Our target is a WXG100 family type VII secretion target protein from Clostridia.

The target's sequence: MAIKSSPEVVRDMKSTIQKTVTSIQGIQQNVKGAMRSGASWNDAHGMQYQALMKRIAQLTQSPMATLIAAGPKLERLATALDRYGKVKF

The starting antibody Fv, numbered sequentially along each chain: VH: QVQLRESGPGLVKPSQTLSLTCTVSGDSVTNPRYDWNWIRQRPGRGLEWIGYIYHNGFAVYNPSLRSRIAISLETAKNQLSLRLSSVSAADTAIYYCARELVVRIGNVDYDYIDFWGQGTLVTVSS VL: DIQMTQSPSSLSASVGDRVTITCRASHNVNSYLNWYQQKPGKAPKLLIYAASRLHSGVPSRFSGSGSRTDFTLTISSLQPEDFAAYYCQQSFPLTYTFGQGTRLEIK

Computed backbone of the complex, before any changes:
């Protein structure tokens, strides 16, 4: 079994985060579409539907912002680990 | 046919709250085909999106400004508003309100800003 | 935030030239990419939506291409009235980001 280097592990984590961002984007797109397609449904059930979609959209925003911010940080870490591994004594 | 007019004080002191109103004529702020945006442009700089609000009152904000922004609809007056708290000189800009249209192409909804107000300059200065 | 990086920041070109402006997204935005033109002292106007679709009334010398992260605005034969700033804008899926802009000057 091959052991991945520290920069390689960090870049694999970055890749996983990018895939997760893509999945959350899909959820956000579906919820946005649902709010728009249900706009003319304005009885009590229609209002409950809008409230639910709004709540889901709200819940995705903080995780999305966190995941988007993590990629550049992980790339800076991986680069620093590359440089550390090249230090000679 | 639609017209958007930004209004509010042209001068705001540092640490105060910037308050703007956009009056919409020729269309309804509750029309589900449209979202209503605030966008600004600092002198000599590019466009910066502030946020938008849906007909149902759901607002989405620029994450870098989110803690200072409140956008709301005043449906009885057919207006939208922007409040930006704790302003500094960096908030000096031309502020635009803008209408965003949703179009369906196949099974996909696309959106774009199809109409802009003329903009209003807000200066933050002592 | 999804970052939108435009290149170049400014350029000068002659009437009749082919001009290309690029826009790169930090994350996939599918085809949710719009292009706007802003003339001095005026509000922006829409040119292109959905990466490649020409807005009504926009001259056919303007075209857009690209998807996911890499996008291009092309002016096939530059006209004097094309002196302006150009901005890309992503709208995928909830928060929006403008590129920093490209200033096009006519020689």

Every structure and binding outcome here was computed rather than measured.

The first round combined heavy-chain F58Y and V102Y with light-chain P93S. F58 had rested on the target's M35, K54, A57 and Q58, V102 on its R36, and P93 along its Q25, Q28 and Q29, with a backbone hydrogen bond to K32. Taken together, the mutations appeared to favor predicted binding, and we carried them forward. Y58 left M35 but added a hydrogen bond to Q61, Y102 still lay against R36, and S93 only grazed M64. The new hydrogen bond may have helped, but we couldn't divide the credit.

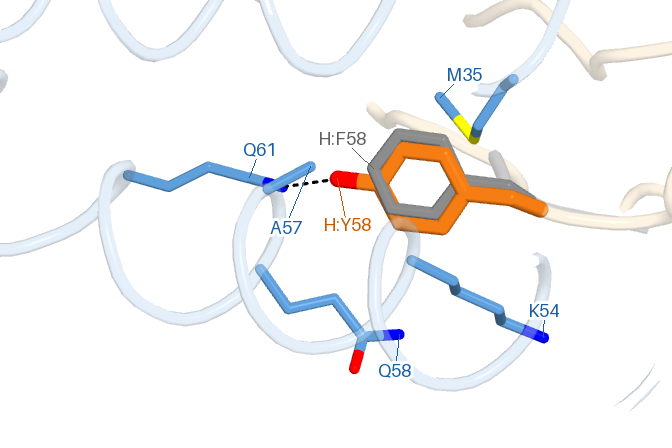
Heavy-chain F58Y, with the old side chain in gray, the new one in orange, and the target's M35, K54, A57, Q58 and Q61 in blue. In every panel, a dashed line is a polar contact in that particular model; the text follows the consensus of the predictions, so the two can differ.

Next came heavy-chain D35L and N56D. D35 had formed a salt bridge with the target's R36, and N56 a hydrogen bond with its Q50. In this variant, predicted recognition of the target was better, so both mutations stayed. L35 packed against R36, while D56 made a salt bridge to K54. Heavy-chain E100 also gained a salt bridge to the target's K32, and light-chain Y96 a hydrogen bond to it. Better pairing with these lysines plausibly outweighed the lost bridge.

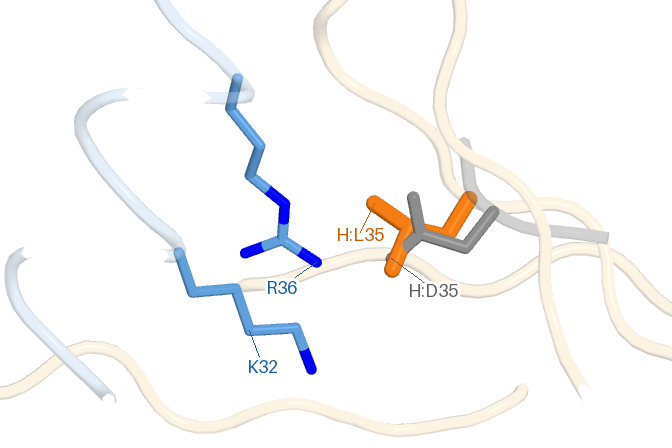
Heavy-chain D35L, beside the target's K32 and R36.

Round three paired heavy-chain L101F with light-chain Y32V. L101 had just brushed the target's R36, whereas Y32 lay against its Q25 and Q29. Applied to the best design so far, the pair was binding-neutral in the prediction, and we left it behind. F101 remained peripheral, and V32 made no lasting contact. Light-chain N28 and F92 picked up backbone hydrogen bonds to those same glutamines, perhaps making up for the missing ring.

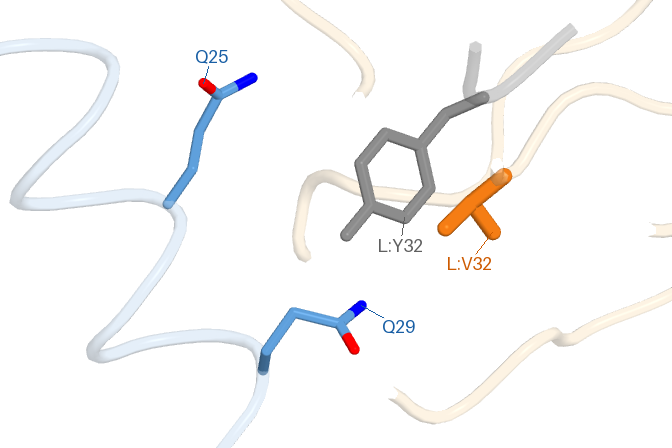
Light-chain Y32V, with the target's Q25 and Q29.

Then we had heavy-chain Y102F and D111N. Y102 had leaned on the target's R36, and D111 had formed salt bridges with both K32 and R36. When these mutations were introduced, the predicted complex was far weaker, and they were dropped. The variant could not be placed reliably on the target. Neutralizing an acid that faced a lysine and an arginine was one possible cause, but the tyrosine's hydroxyl had gone at the same time.

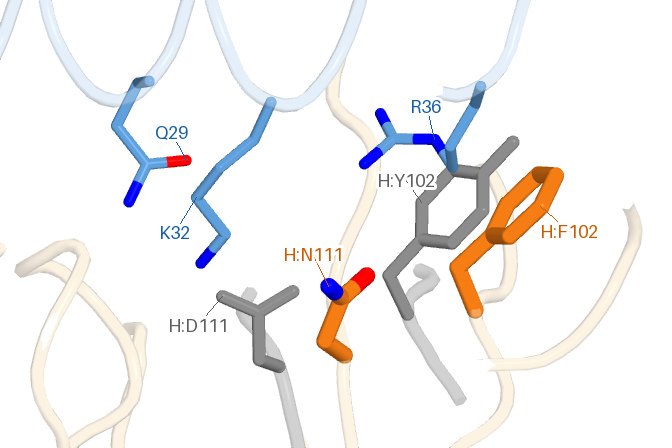
Heavy-chain D111N and Y102F, near the target's Q29, K32 and R36.

Round five was heavy-chain P32I, at a proline in only glancing contact with the target's R36. The variant was predicted to bind about as tightly as the best design so far, so the proline stayed. Isoleucine merely skimmed R36 and A39, which suggested that this position sat too near the rim for the swap to matter.

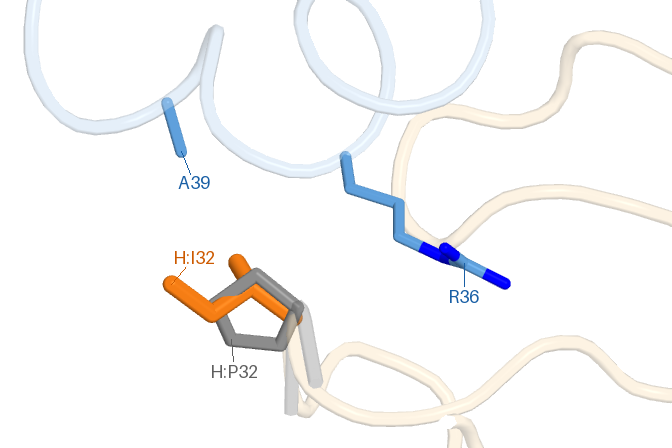
Heavy-chain P32I, alongside the target's R36 and A39.

We moved to the light chain for H27R. The histidine had nestled against the target's V21 and I68. Set against the best design so far, H27R came out far weaker in predicted binding and was discarded. No dependable binding pose emerged. Valine and isoleucine offer nothing to balance a charge, so a long, positive arginine was probably a poor match for that patch.

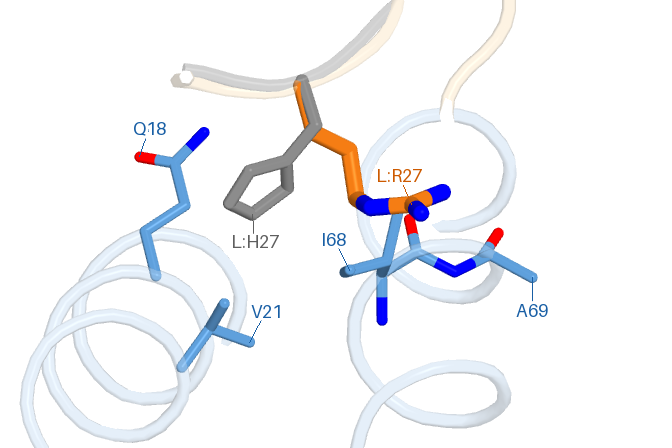
Light-chain H27R laid onto the earlier design's pose, with the target's Q18, V21, I68 and A69.

Round seven was heavy-chain Y58L, where the tyrosine was by then resting on the target's M35 and K54. Taken on its own, Y58L appeared to strongly disfavor predicted binding, and we kept the tyrosine. Leucine touched the same residues, though heavy-chain H55 lost a hydrogen bond to the backbone of the target's R36. The contacts hardly explained so large a drop. Perhaps a flat ring covered the methionine and the lysine's hydrocarbon stem better than a short, branched side chain could.

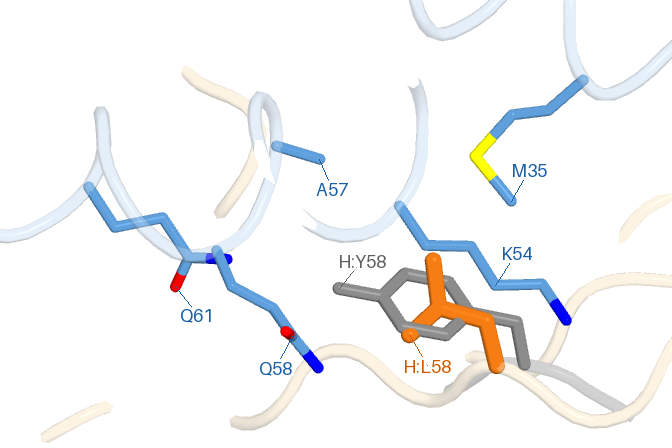
Heavy-chain Y58L, among the target's M35, K54, A57, Q58 and Q61.

After that came heavy-chain Y54F, at a ring lying against the target's K32, M35 and R36. In the Y54F variant, modelled recognition of the target was better, and this became the best design so far. Phenylalanine kept the same neighbors. Farther away, light-chain N28 gained hydrogen bonds to the target's T22 and Q25, and light-chain S91 one to Q29, while some other light-chain contacts faded. The hydroxyl had shown no hydrogen bond to the target, so removing it may have spared the cost of burying an unpaired polar group.

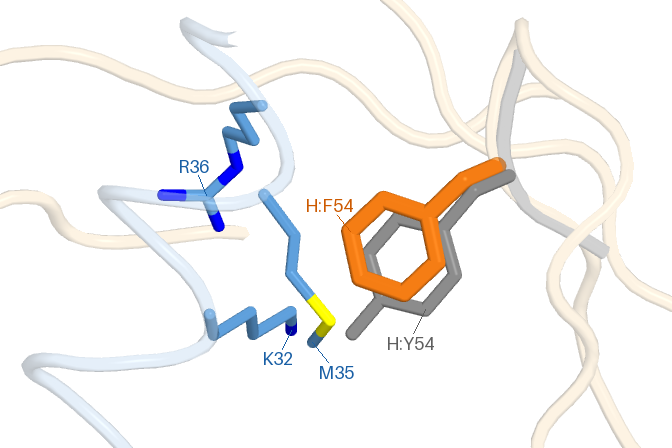
Heavy-chain Y54F, with the target's K32, M35 and R36.

Round nine brought heavy-chain Y58F and Y102T together with light-chain S93P. Y58 had been packing on the target's M35 and K54 and hydrogen bonding to the K54 backbone. Y102 lay on R36, and S93 hydrogen bonded to Q25. Applied to the best design so far, the set disfavored predicted binding and was not kept. All three replacements still packed against the target, but the hydrogen bonds from positions 58 and 93 were gone, as were others from light-chain N28, S91 and F92. Losing those polar contacts was a likely cost, though no single mutation could be blamed.

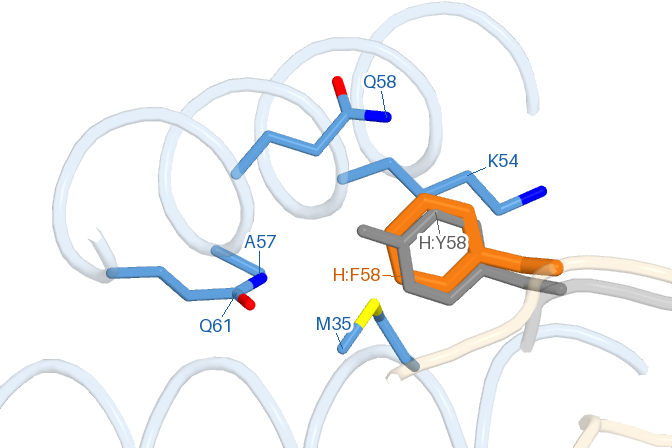
Heavy-chain Y58F, shown with the target's M35, K54, A57, Q58 and Q61.

Next were heavy-chain Y61N and light-chain F92L. Y61 had no consistent contact with the target, while F92 lay across its Q25 and Q29 and made a backbone hydrogen bond to Q29. When the pair was introduced, the computed complex was weaker, so we set it aside. N61 stayed clear of the target and L92 kept the old contacts, but light-chain N28 lost its hydrogen bond to T22. Leucine may have covered the glutamines less well, or Y61 may have been supporting the antibody's own structure.

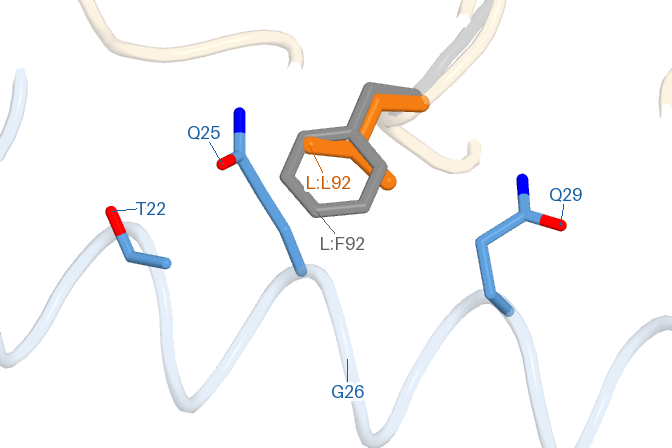
Light-chain F92L, beside the target's T22, Q25, G26 and Q29.

Round eleven combined heavy-chain Y102W and D111K with light-chain F92Y. As before, Y102 rested on the target's R36, D111 paired with its K32 and R36, and F92 lay on its Q25 and Q29. This variant was predicted to bind far less tightly than the best design so far, and it went no further. It yielded no trustworthy pose. A lysine facing positive side chains could well have been repelled, although either enlarged ring might also have crowded the interface.

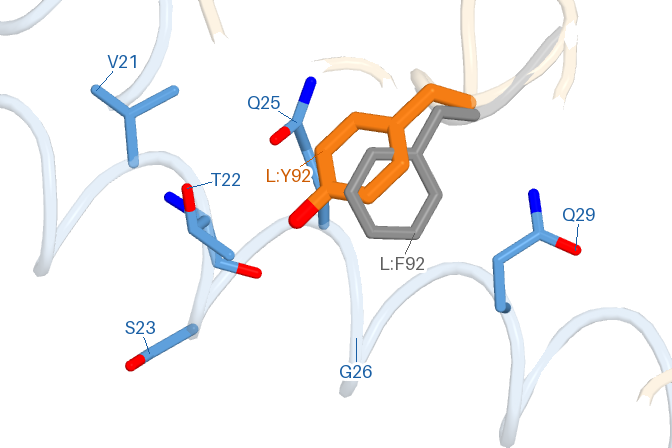
Light-chain F92Y laid onto the earlier design's pose, with the target's V21, T22, S23, Q25, G26 and Q29.

Then came heavy-chain Y52F, at a tyrosine that scarcely reached the target's K32. Compared with the best design so far, Y52F was roughly equivalent in predicted binding, and it was not adopted. Phenylalanine was just as marginal, and light-chain L94 slipped off the target's Q61. This hydroxyl apparently mattered little either way.

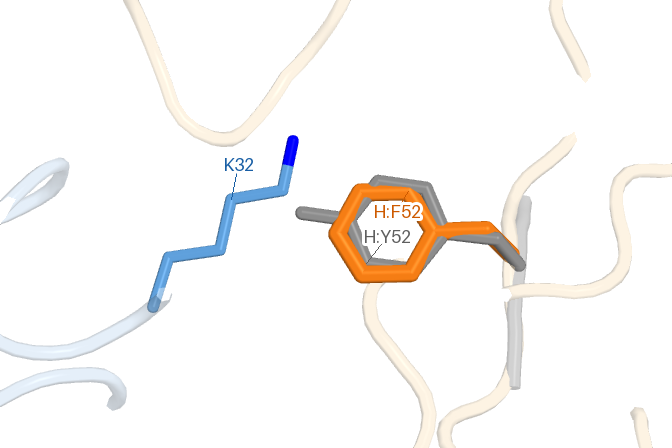
Heavy-chain Y52F, near the target's K32.

Round thirteen was heavy-chain Y58K, replacing the tyrosine that lay on the target's M35 and K54 and hydrogen bonded to the K54 backbone. By itself, Y58K appeared to disfavor predicted binding heavily, and it was dropped. The model could not settle on a convincing complex. The mutation put a positive charge near the target's own lysine and, like leucine earlier, removed the ring, which this site seemed to need.

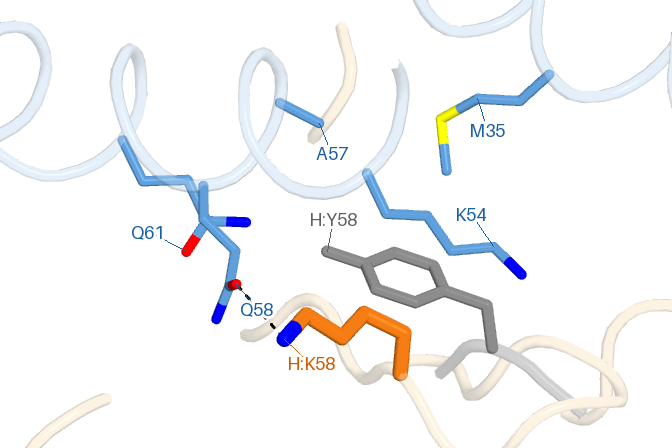
Heavy-chain Y58K, facing the target's M35, K54, A57, Q58 and Q61.

We turned next to light-chain S93E, where serine had been hydrogen bonding to the target's Q25. In the S93E variant, predicted recognition of the target was essentially intact, and with no gain, serine stayed. Glutamate lay against I68 instead. Light-chain Y32 and F92 gained contacts, while light-chain N28 lost its hydrogen bonds and heavy-chain D109 its salt bridge to the target's R36. These shifts may have roughly cancelled.

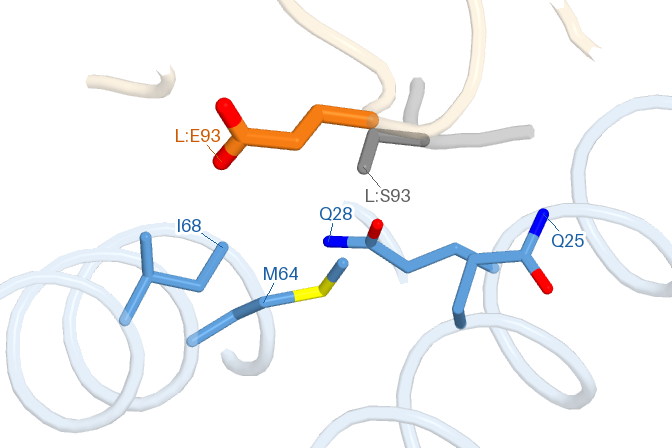
Light-chain S93E, with the target's Q25, Q28, M64 and I68.

Round fifteen paired heavy-chain D111Y with light-chain H27I. D111 had held its salt bridges to the target's K32 and R36, and H27 had sat on its V21 and I68. Applied to the best design so far, the pair was predicted to be binding-neutral and was not carried forward. Y111 packed along K32 and R36 and hydrogen bonded to R36, while I27 kept only I68. So a negative charge at 111 did not look essential. An aromatic ring can lie against positive side chains and may have stood in for it, though a gain from one mutation could have masked a loss from the other.

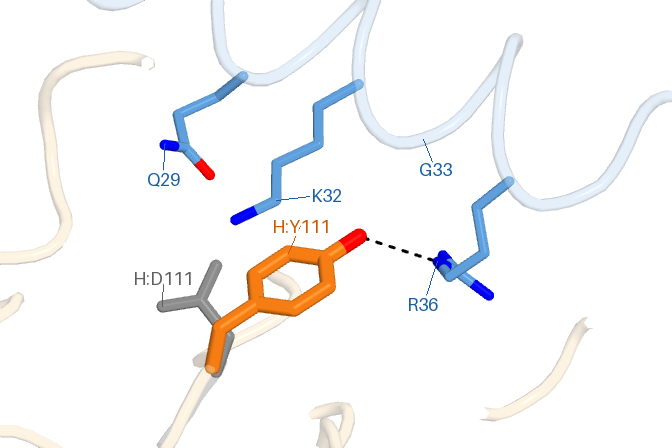
Heavy-chain D111Y, alongside the target's Q29, K32, G33 and R36.

That left the design from round eight as the best overall, carrying heavy-chain D35L, Y54F, N56D, F58Y and V102Y, and light-chain P93S. Its predicted binding was far better than the starting antibody's, although confidence in the modelled interface was only moderate.

Its sequence: VH: QVQLRESGPGLVKPSQTLSLTCTVSGDSVTNPRYLWNWIRQRPGRGLEWIGYIFHDGYAVYNPSLRSRIAISLETAKNQLSLRLSSVSAADTAIYYCARELYVRIGNVDYDYIDFWGQGTLVTVSS VL: DIQMTQSPSSLSASVGDRVTITCRASHNVNSYLNWYQQKPGKAPKLLIYAASRLHSGVPSRFSGSGSRTDFTLTISSLQPEDFAAYYCQQSFSLTYTFGQGTRLEIK

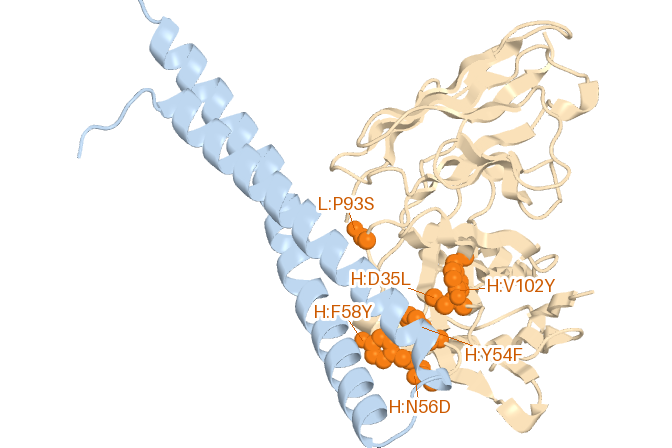
The whole final complex, with the target in pale blue, the antibody in pale orange, and the side chains that differ from the start as orange spheres.

So what did this helical target want from a binder? Around its K32, R36 and K54, the predictions favored acidic partners: heavy-chain E100 for K32, D109 for R36, D111 for both, and D56 for K54. Tyrosine was tolerated at 111 alongside another mutation. They also favored rings on the heavy chain, most clearly phenylalanine at 54 and tyrosine at 58, both against the target's M35. Tyrosine at 102 lay on R36, though its contribution was never isolated.

On the light chain, the favored design put an uncharged residue at 27 against the target's V21 and I68, and phenylalanine at 92 across its Q25 and Q29. Light-chain N28, S91, S93, L94 and Y96 supplied hydrogen bonds along the target's stretch from T22 to K32.

The predictions argued against arginine at light-chain 27 and against leucine or lysine at heavy-chain 58. Asparagine and lysine at heavy-chain 111 were suspect too, although each came with other mutations. Changes at the rim, at heavy-chain 32 and 52, offered no predicted gain.